# Fitting a minibinder to holo-[acyl-carrier-protein] synthase

On the surface of holo-[acyl-carrier-protein] synthase from Eubacteriales, the exposed edge of a β-sheet runs alongside a helix. Leucines and a tyrosine form a hydrophobic patch between them, bordered by glutamates, histidines and a lysine. This is the surface that a 77-residue minibinder covers in the models below.

The target sequence: MRCGIDIIRIERIERAVDRGGQRFLERVFTPAELNICDMSMQRLAGRFAAKEAVSKALGTGFWSEGISLKDLEILSSESGEPELHLHGAALARYKELGVYDTALSISHEKEYAVAVCVLNTAKFEPVAEAELMNNE

The starting binder: EEEIIDLEMPKSELTDENLKKVVEEKFGVKDVDLALVIGRGGVPYYQVKLEDDEIDIYVEQPPEDAKRVKVELIRRR

Backbone model:
Amino acid sequence: MRCGIDIIRIERIERAVDRGGQRFLERVFTPAELNICDMSMQRLAGRFAAKEAVSKALGTGFWSEGISLKDLEILSSESGEPELHLHGAALARYKELGVYDTALSISHEKEYAVAVCVLNTAKFEPVAEAELMNNE
Amino acid sequence: EEEIIDLEMPKSELTDENLKKVVEEKFGVKDVDLALVIGRGGVPYYQVKLEDDEIDIYVEQPPEDAKRVKVELIRRR
């Protein structure tokens, strides 16, 4: 079992948006995430904390393993629950760890946003490349 | 508006790269990005987002130690 947690002051996201504007937002968030957040600093901070929590649970740093913040896309289900969309290197790491169950929770209060990620993992086994067969 | 494609592939060929290639071939698109979608209590599935629509990819778990797996691609506009 692996776990990651992150807490962030919402004001930190507010200042980053004030300084970097749209460029900051597009570096961290996908267009789909920005649509859901609708410029809510609470929702943006929650997703930023979620990206950090997932990254910690995967045991990776954003800059050292080729995982970008956009590889950890946090969308919403029909019921409003967090929905994790894993891309690129984050997807590869998730499979490498043999994760078979994932929990993600996001909460925010007045000044802070917090996120927790829990991964249930199988035994680590290297992924073997399969030989290509001529099938459609 | 939905377009559904059902196919089979060798279990040994069930890789992220081959899933991307299948999507690219079946729908005439290039350079797709594959995501694994994980929701509360649901079975994970793959997704490719296009400019105006998305393609969901469901991989059926075989009932026994079969050498082939069933894959369903659903394009929603």
């Amino acid at each position: 079992m692996r776990c990651g947690i992150d807490i962030i002051r919402i004001e930190r996201i507010e200042r980053a948006v004030d300084r970097g504007g749209q460029r900051f937002l597009e570096r961290v968030f996908t267009p789909a995430e920005l649509n859901i957040c609708d410029m809510s600093m609470q929702r943006l901070a929650g997703r930023f904390a979620a990206k950090e929590a997932v990254s910690k649970a995967l045991g990776t740093g954003f800059w050292s393993e080729g995982i970008s913040l956009k590889d950890l896309e946090i969308l919403s289900s029909e019921s409003g629950e967090p929905e994790l969309h894993l891309h690129g290197a984050a997807l590869a790491r998730y499979k490498e760890l043999g994760v078979y169950d994932t929990a993600l929770s996001i909460s925010h209060e007045k000044e802070y946003a917090v996120a927790v990620c829990v991964l249930n993992t199988a035994k680590f086994e290297p992924v073997a490349e399969a030989e290509l067969m001529n099938n459609e | 508006e939905e377009e559904i494609i059902d196919l089979e592939m060798p279990k040994s060929e069930l890789t992220d790269e081959n899933l991307k290639k299948v999507v690219e071939e079946k729908f005439g698109v290039k350079d797709v990005d594959l995501a694994l979608v994980i929701g509360r209590g649901g079975v994970p599935y793959y997704q490719v987002k296009l400019e105006d629509d998305e393609i969901d990819i469901y991989v059926e778990q075989p009932p026994e130690d079969a050498k082939r797996v069933k894959v369903e691609l659903i394009r929603r506009r």

All structures and mutation effects described here come from computation, with nothing measured in the lab.

The binder lays its second strand along the target's sheet, with backbone hydrogen bonds from its Leu36 to target Leu86 and from its Ile38 to target Leu84. The side chains of these binder residues rest on the hydrophobic patch, while polar residues meet the target around it. Each mutant is compared with the parent, meaning the best design so far, and replaces it only if it does better.

## Lys49Met

Replacing Lys49, on the binder's third strand, with methionine makes the modelled interaction weaker. The lysine forms a salt bridge with target Glu73, whereas methionine finds no lasting partner. Methionine has a similar length but no charge, so the missing ion pair is the likely cause. Lys49 stays.

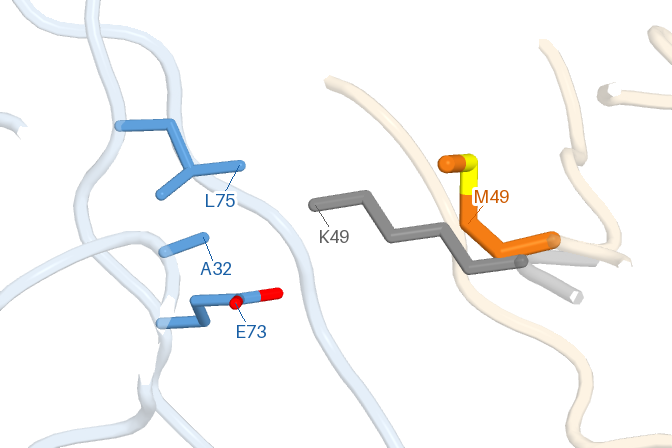
Lys49Met near target Ala32, Glu73 and Leu75, with the old side chain in gray, the new one in orange and the target's residues in blue. Each close-up shows one of several predicted models, with close polar atoms joined by dashes; the text goes by what most predictions agree on, which may be fewer bonds.

## Leu36Met

Leu36Met leaves the predicted stability of the complex about the same. In the binder's second strand, methionine keeps the backbone hydrogen bond to target Leu86 and lies against target Leu91 and Tyr94, just as leucine does. The patch seems to accept a flexible hydrophobic side chain of similar size, but with nothing gained, the parent keeps leucine.

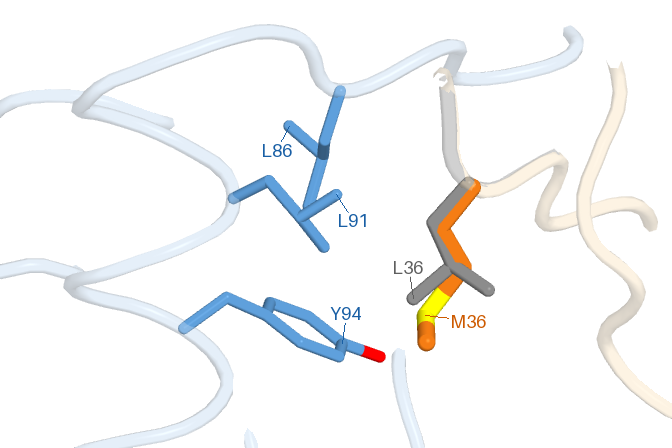
Leu36Met with target Leu86, Leu91 and Tyr94.

## Tyr46Trp

Tyr46Trp, on the binder's third strand, is predicted to destabilize the complex. Tyrosine leans against target Lys95 and hydrogen-bonds to it, while tryptophan makes no consistent contact with the target. Binder Asp16 also stops packing against that lysine. Tryptophan is bulkier and lacks the hydroxyl group, which probably makes it a poor partner for Lys95 from this position. The mutation is dropped.

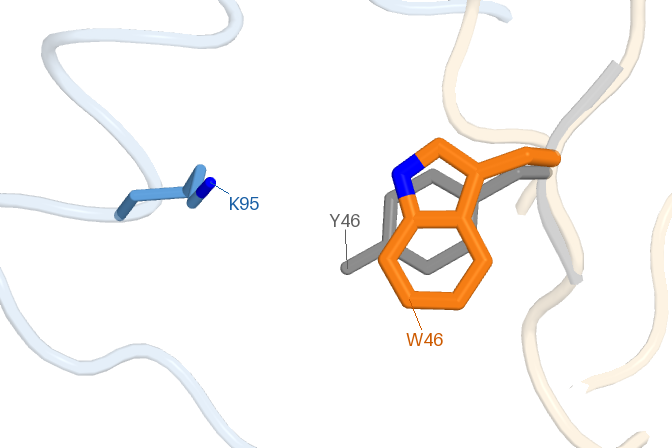
Tyr46Trp beside target Lys95.

## Glu13Asp

With Glu13Asp, the modelled interaction is essentially unchanged. Neither side chain holds on to the target from this binder loop, so shortening the residue while keeping its negative charge presumably disturbs little. The parent retains Glu13.

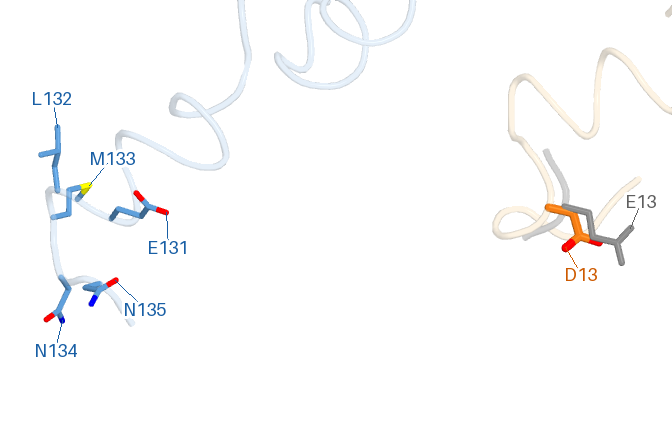
Glu13Asp with the target's Glu131 to Asn135 segment.

## Ala35Ser

The modelled interaction gets weaker with Ala35Ser. Both alanine and serine sit against target His87 from the binder's second strand, although in the mutant binder Asp16 no longer packs against target Lys95. The local contacts do not explain the result. One possibility is that the added hydroxyl gives up water without finding a good hydrogen bond in return. Alanine remains.

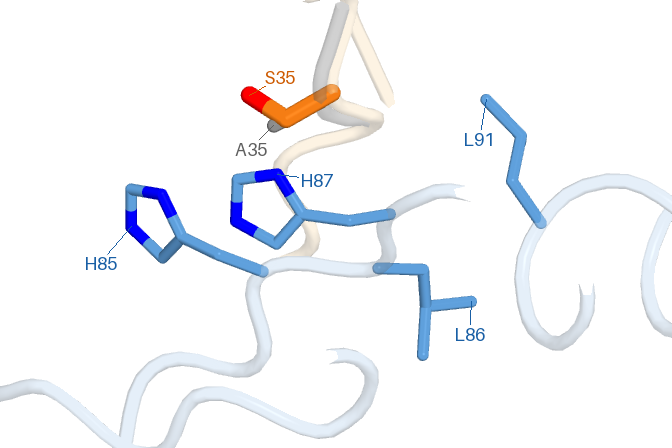
Ala35Ser among target His85, Leu86, His87 and Leu91.

## Leu34Gln

Leu34Gln is predicted to destabilize the complex severely. Leu34 lies in the loop leading into the binder's second strand and only grazes target Leu86, His87, Gly88 and Leu91. With glutamine there, the binder can no longer be placed reliably on the target, so there are no new contacts to interpret.

Such light contact hardly accounts for so large an effect. The leucine may instead support the binder's own structure in a way that a polar amide cannot. It stays in the parent.

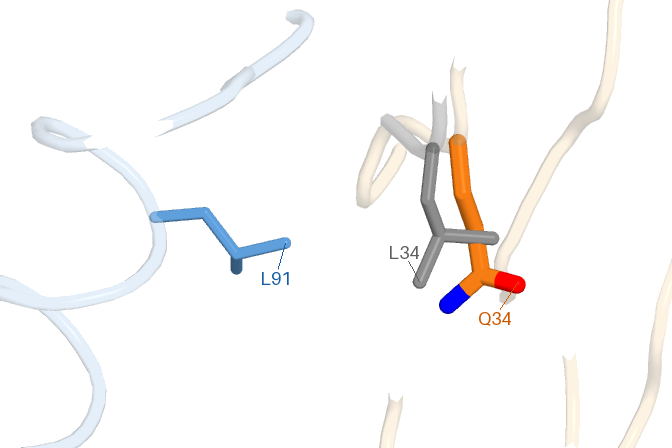
Leu34Gln with target Leu91.

## Lys49Arg

Changing Lys49 to arginine makes the modelled interaction stronger. Arginine preserves the salt bridge to target Glu73 and adds a hydrogen bond to target His85. Its broad guanidinium group can donate hydrogen bonds in several directions, which plausibly lets it serve both neighbors at once. Together with the methionine mutant, this suggests that the position needs a positive charge and rewards extra reach. Arg49 is carried forward in the new parent.

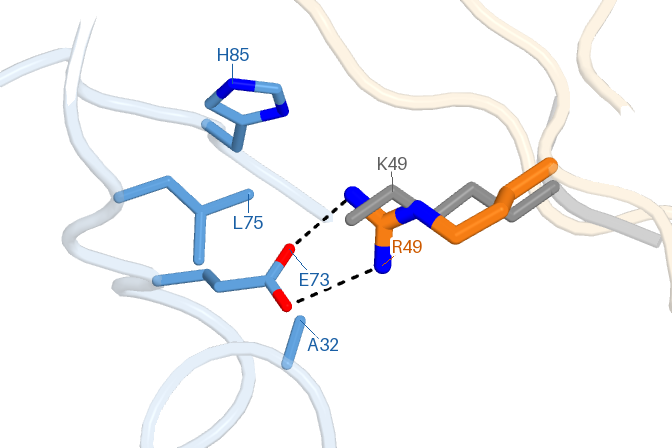
Lys49Arg with target Ala32, Glu73, Leu75 and His85.

## Asp16Val

Asp16Val, in the binder's first helix, has no clear effect on predicted stability. In the current parent, the aspartate touches target Leu91 and Lys95 and forms a salt bridge with the lysine. Valine keeps only the contact with Leu91. The salt bridge may be worth little, as is common for ion pairs exposed to water, or a better hydrophobic match to Leu91 may offset its loss. The parent is unchanged.

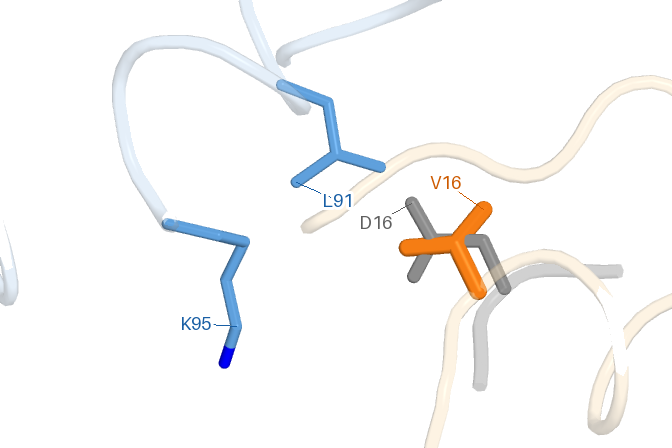
Asp16Val next to target Leu91 and Lys95.

## Asp33Tyr

The modelled interaction becomes much weaker with Asp33Tyr. From the loop before the binder's second strand, aspartate hydrogen-bonds to target His87. Tyrosine merely rests against that histidine, while the backbone of binder Leu34 picks up a hydrogen bond to it.

The new contacts evidently do not make up for the old. A small carboxylate is a natural partner for a histidine ring, and a large aromatic group may force the loop into a less favorable arrangement. Asp33 is kept.

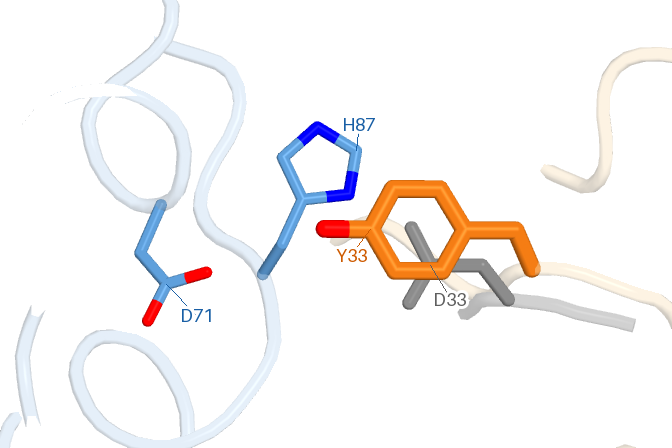
Asp33Tyr with target Asp71 and His87.

## Arg40Lys

Arg40Lys is predicted neither to stabilize nor to destabilize the complex. In the loop after the binder's second strand, the parent's arginine lies against target Glu81 and forms a salt bridge with it, and lysine does the same. The two basic residues appear interchangeable here, unlike at position 49. Arg40 stays.

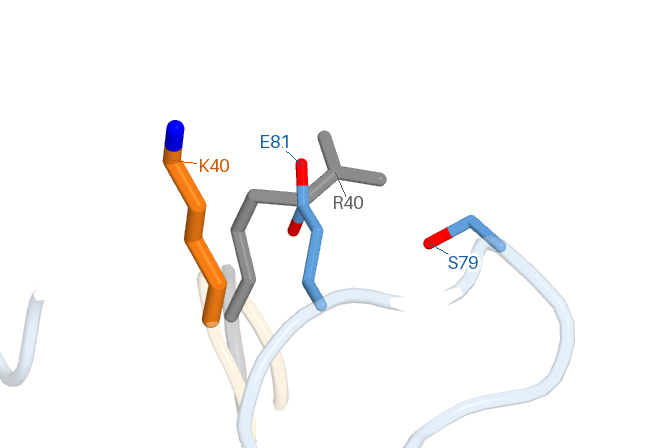
Arg40Lys near target Ser79 and Glu81.

## Asp33Glu

Lengthening binder Asp33 to glutamate weakens the modelled interaction. The hydrogen bond to target His87 disappears, and no stable contact replaces it. Because the charge is the same, geometry is the likely issue: an extra methylene may carry the carboxylate past the spot where it can meet the histidine. The parent keeps aspartate.

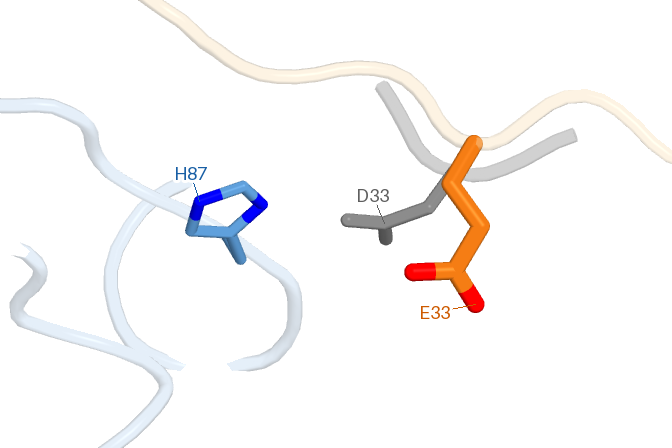
Asp33Glu beside target His87.

## Leu36Val

Leu36Val is predicted to destabilize the complex by a wide margin. Like leucine, valine makes the backbone hydrogen bond to target Leu86 and touches target Leu91 and Tyr94. Elsewhere, binder Leu34 comes to rest on Leu91, and binder Arg40 loses its salt bridge to target Glu81.

These changes do not readily explain the size of the loss. Valine is shorter than leucine and the tolerated methionine, and it branches right next to the backbone, so it may touch the same patch while filling it poorly. The mutant is discarded.

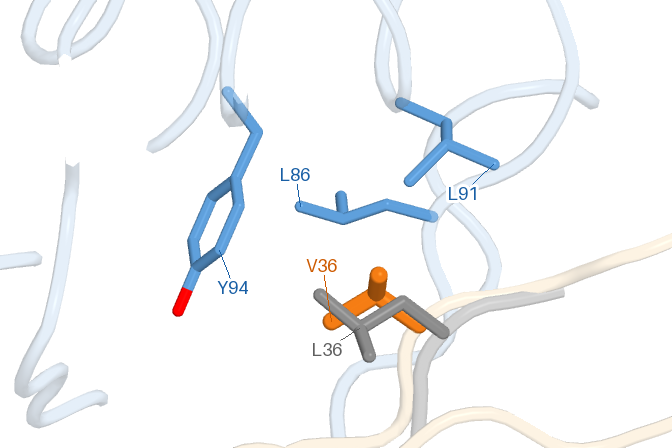
Leu36Val with target Leu86, Leu91 and Tyr94.

## Arg40His

With histidine in place of binder Arg40, the modelled interaction holds about steady. Histidine still lies against target Glu81 but lacks arginine's salt bridge to it. That ion pair therefore seems to contribute little, which also makes its loss an unlikely explanation for the Leu36Val result. Arginine remains in the parent.

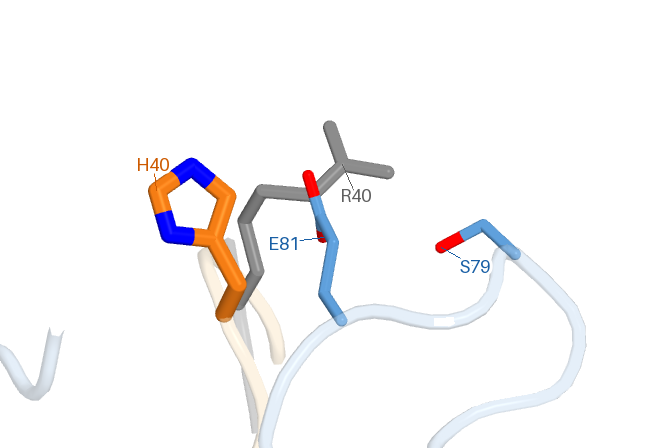
Arg40His near target Ser79 and Glu81.

## Gly42Arg

Gly42Arg is predicted to stabilize the complex. The glycine, in the loop between the binder's second and third strands, has no persistent contact with the target. Arginine reaches target Glu83 and forms a salt bridge, while binder Arg40 gives up its own bridge to Glu81.

The trade probably pays because the lost pair was dispensable and the new one supplies a counter-charge for a glutamate lying right against binder Val37. Arg42 joins Arg49 in the new parent.

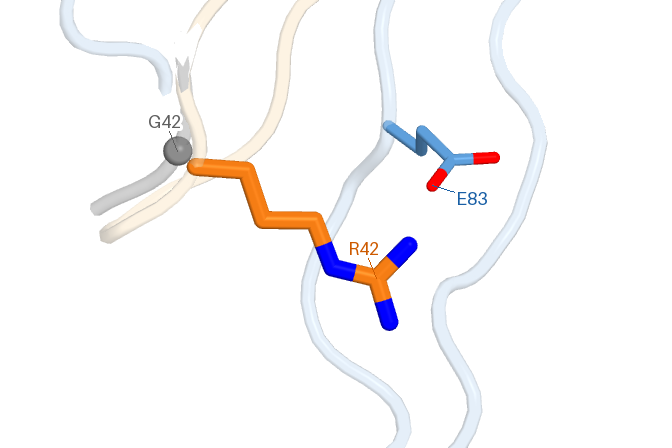
Gly42Arg with target Glu83.

## Asp16Val on the Arg42 parent

Repeated on the updated parent, Asp16Val again leaves the modelled interaction about as strong as before. Valine keeps the contact with target Leu91 and loses aspartate's packing and salt bridge with target Lys95. This time binder Tyr46 also stops packing against Lys95, and binder Arg40 regains its salt bridge to target Glu81. A neutral result in both backgrounds suggests that the charge at position 16 is optional. The mutation is not adopted.

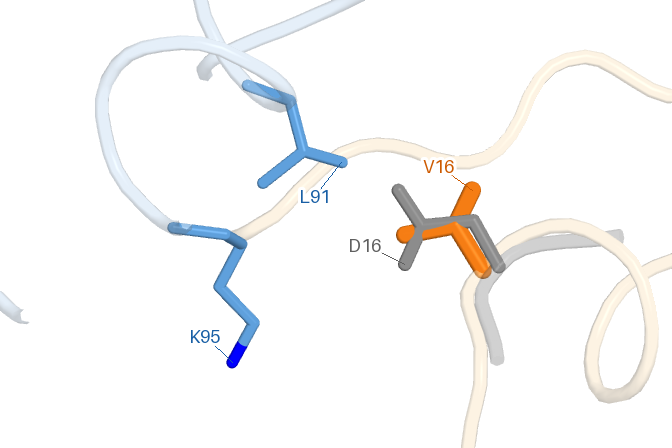
Asp16Val with target Leu91 and Lys95.

## Glu60Gly

Predicted stability is little changed by Glu60Gly. This binder loop position lies away from the interface, and neither glutamate nor glycine engages the target. The lost charge and added flexibility seem to be tolerated without helping, so Glu60 stays.

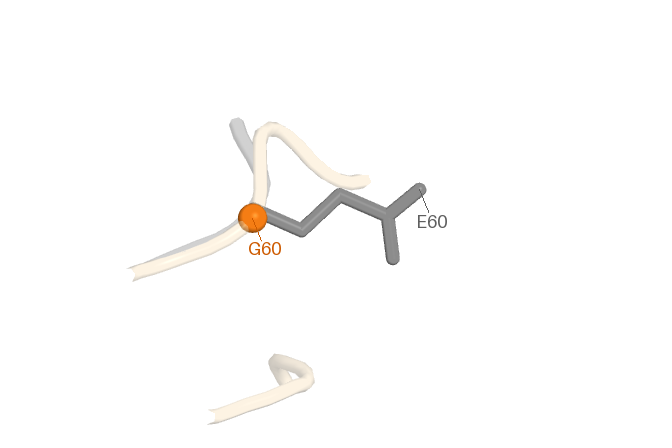
Glu60Gly, with no target residue near enough to be shown.

## The design with Gly42Arg and Lys49Arg

The best design overall differs from the start by Lys49Arg and Gly42Arg, each of which improved on its own parent. Its modelled interaction is much stronger than that of the starting binder, and its interface is predicted with confidence.

The final sequence: EEEIIDLEMPKSELTDENLKKVVEEKFGVKDVDLALVIGRGRVPYYQVRLEDDEIDIYVEQPPEDAKRVKVELIRRR

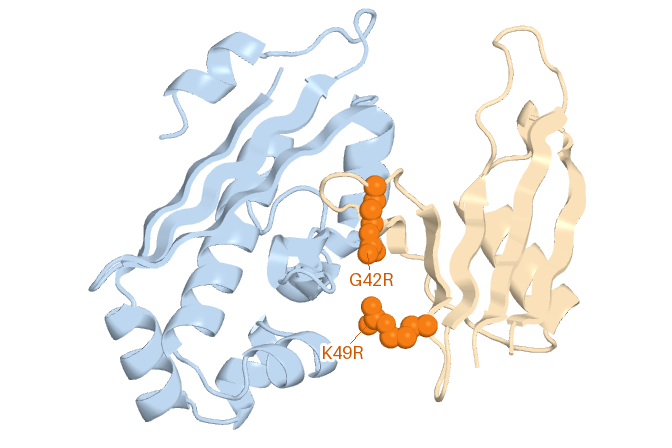
The whole final complex, with the target in pale blue, the binder in pale orange and the mutated side chains, Arg42 and Arg49, as orange spheres.

## What this target wants from a binder

The predictions favor a strand that pairs with the backbone of target Leu84 and Leu86 and covers the adjacent hydrophobic patch. Binder position 36 does best with leucine or methionine against target Leu91 and Tyr94. Binder Ile38 covers target Leu84, Leu86, Tyr94 and Thr102, and binder Val37 lies against target Glu83 and His85, though neither was mutated, so their preferences are untested.

On the acidic side of the site, the models favor arginine at binder position 49, facing target Glu73 and His85, and at position 42, facing target Glu83. Near target His87 they prefer a short aspartate at binder position 33, a hydrophobic leucine at 34 and a small, nonpolar alanine at 35. Tyrosine at binder position 46 suits target Lys95. Binder positions 16 and 40 can give up their salt bridges at little predicted cost, and positions 13 and 60 are indifferent to the mutations tried.

The changes to avoid in the binder, by these predictions, are above all tyrosine at 33, glutamine at 34 and valine at 36, followed by glutamate at 33, serine at 35, tryptophan at 46 and uncharged methionine at 49. Several of these look conservative on paper, so along the paired strand and the loop leading into it, the predictions favor matching side-chain length and shape as well as chemistry.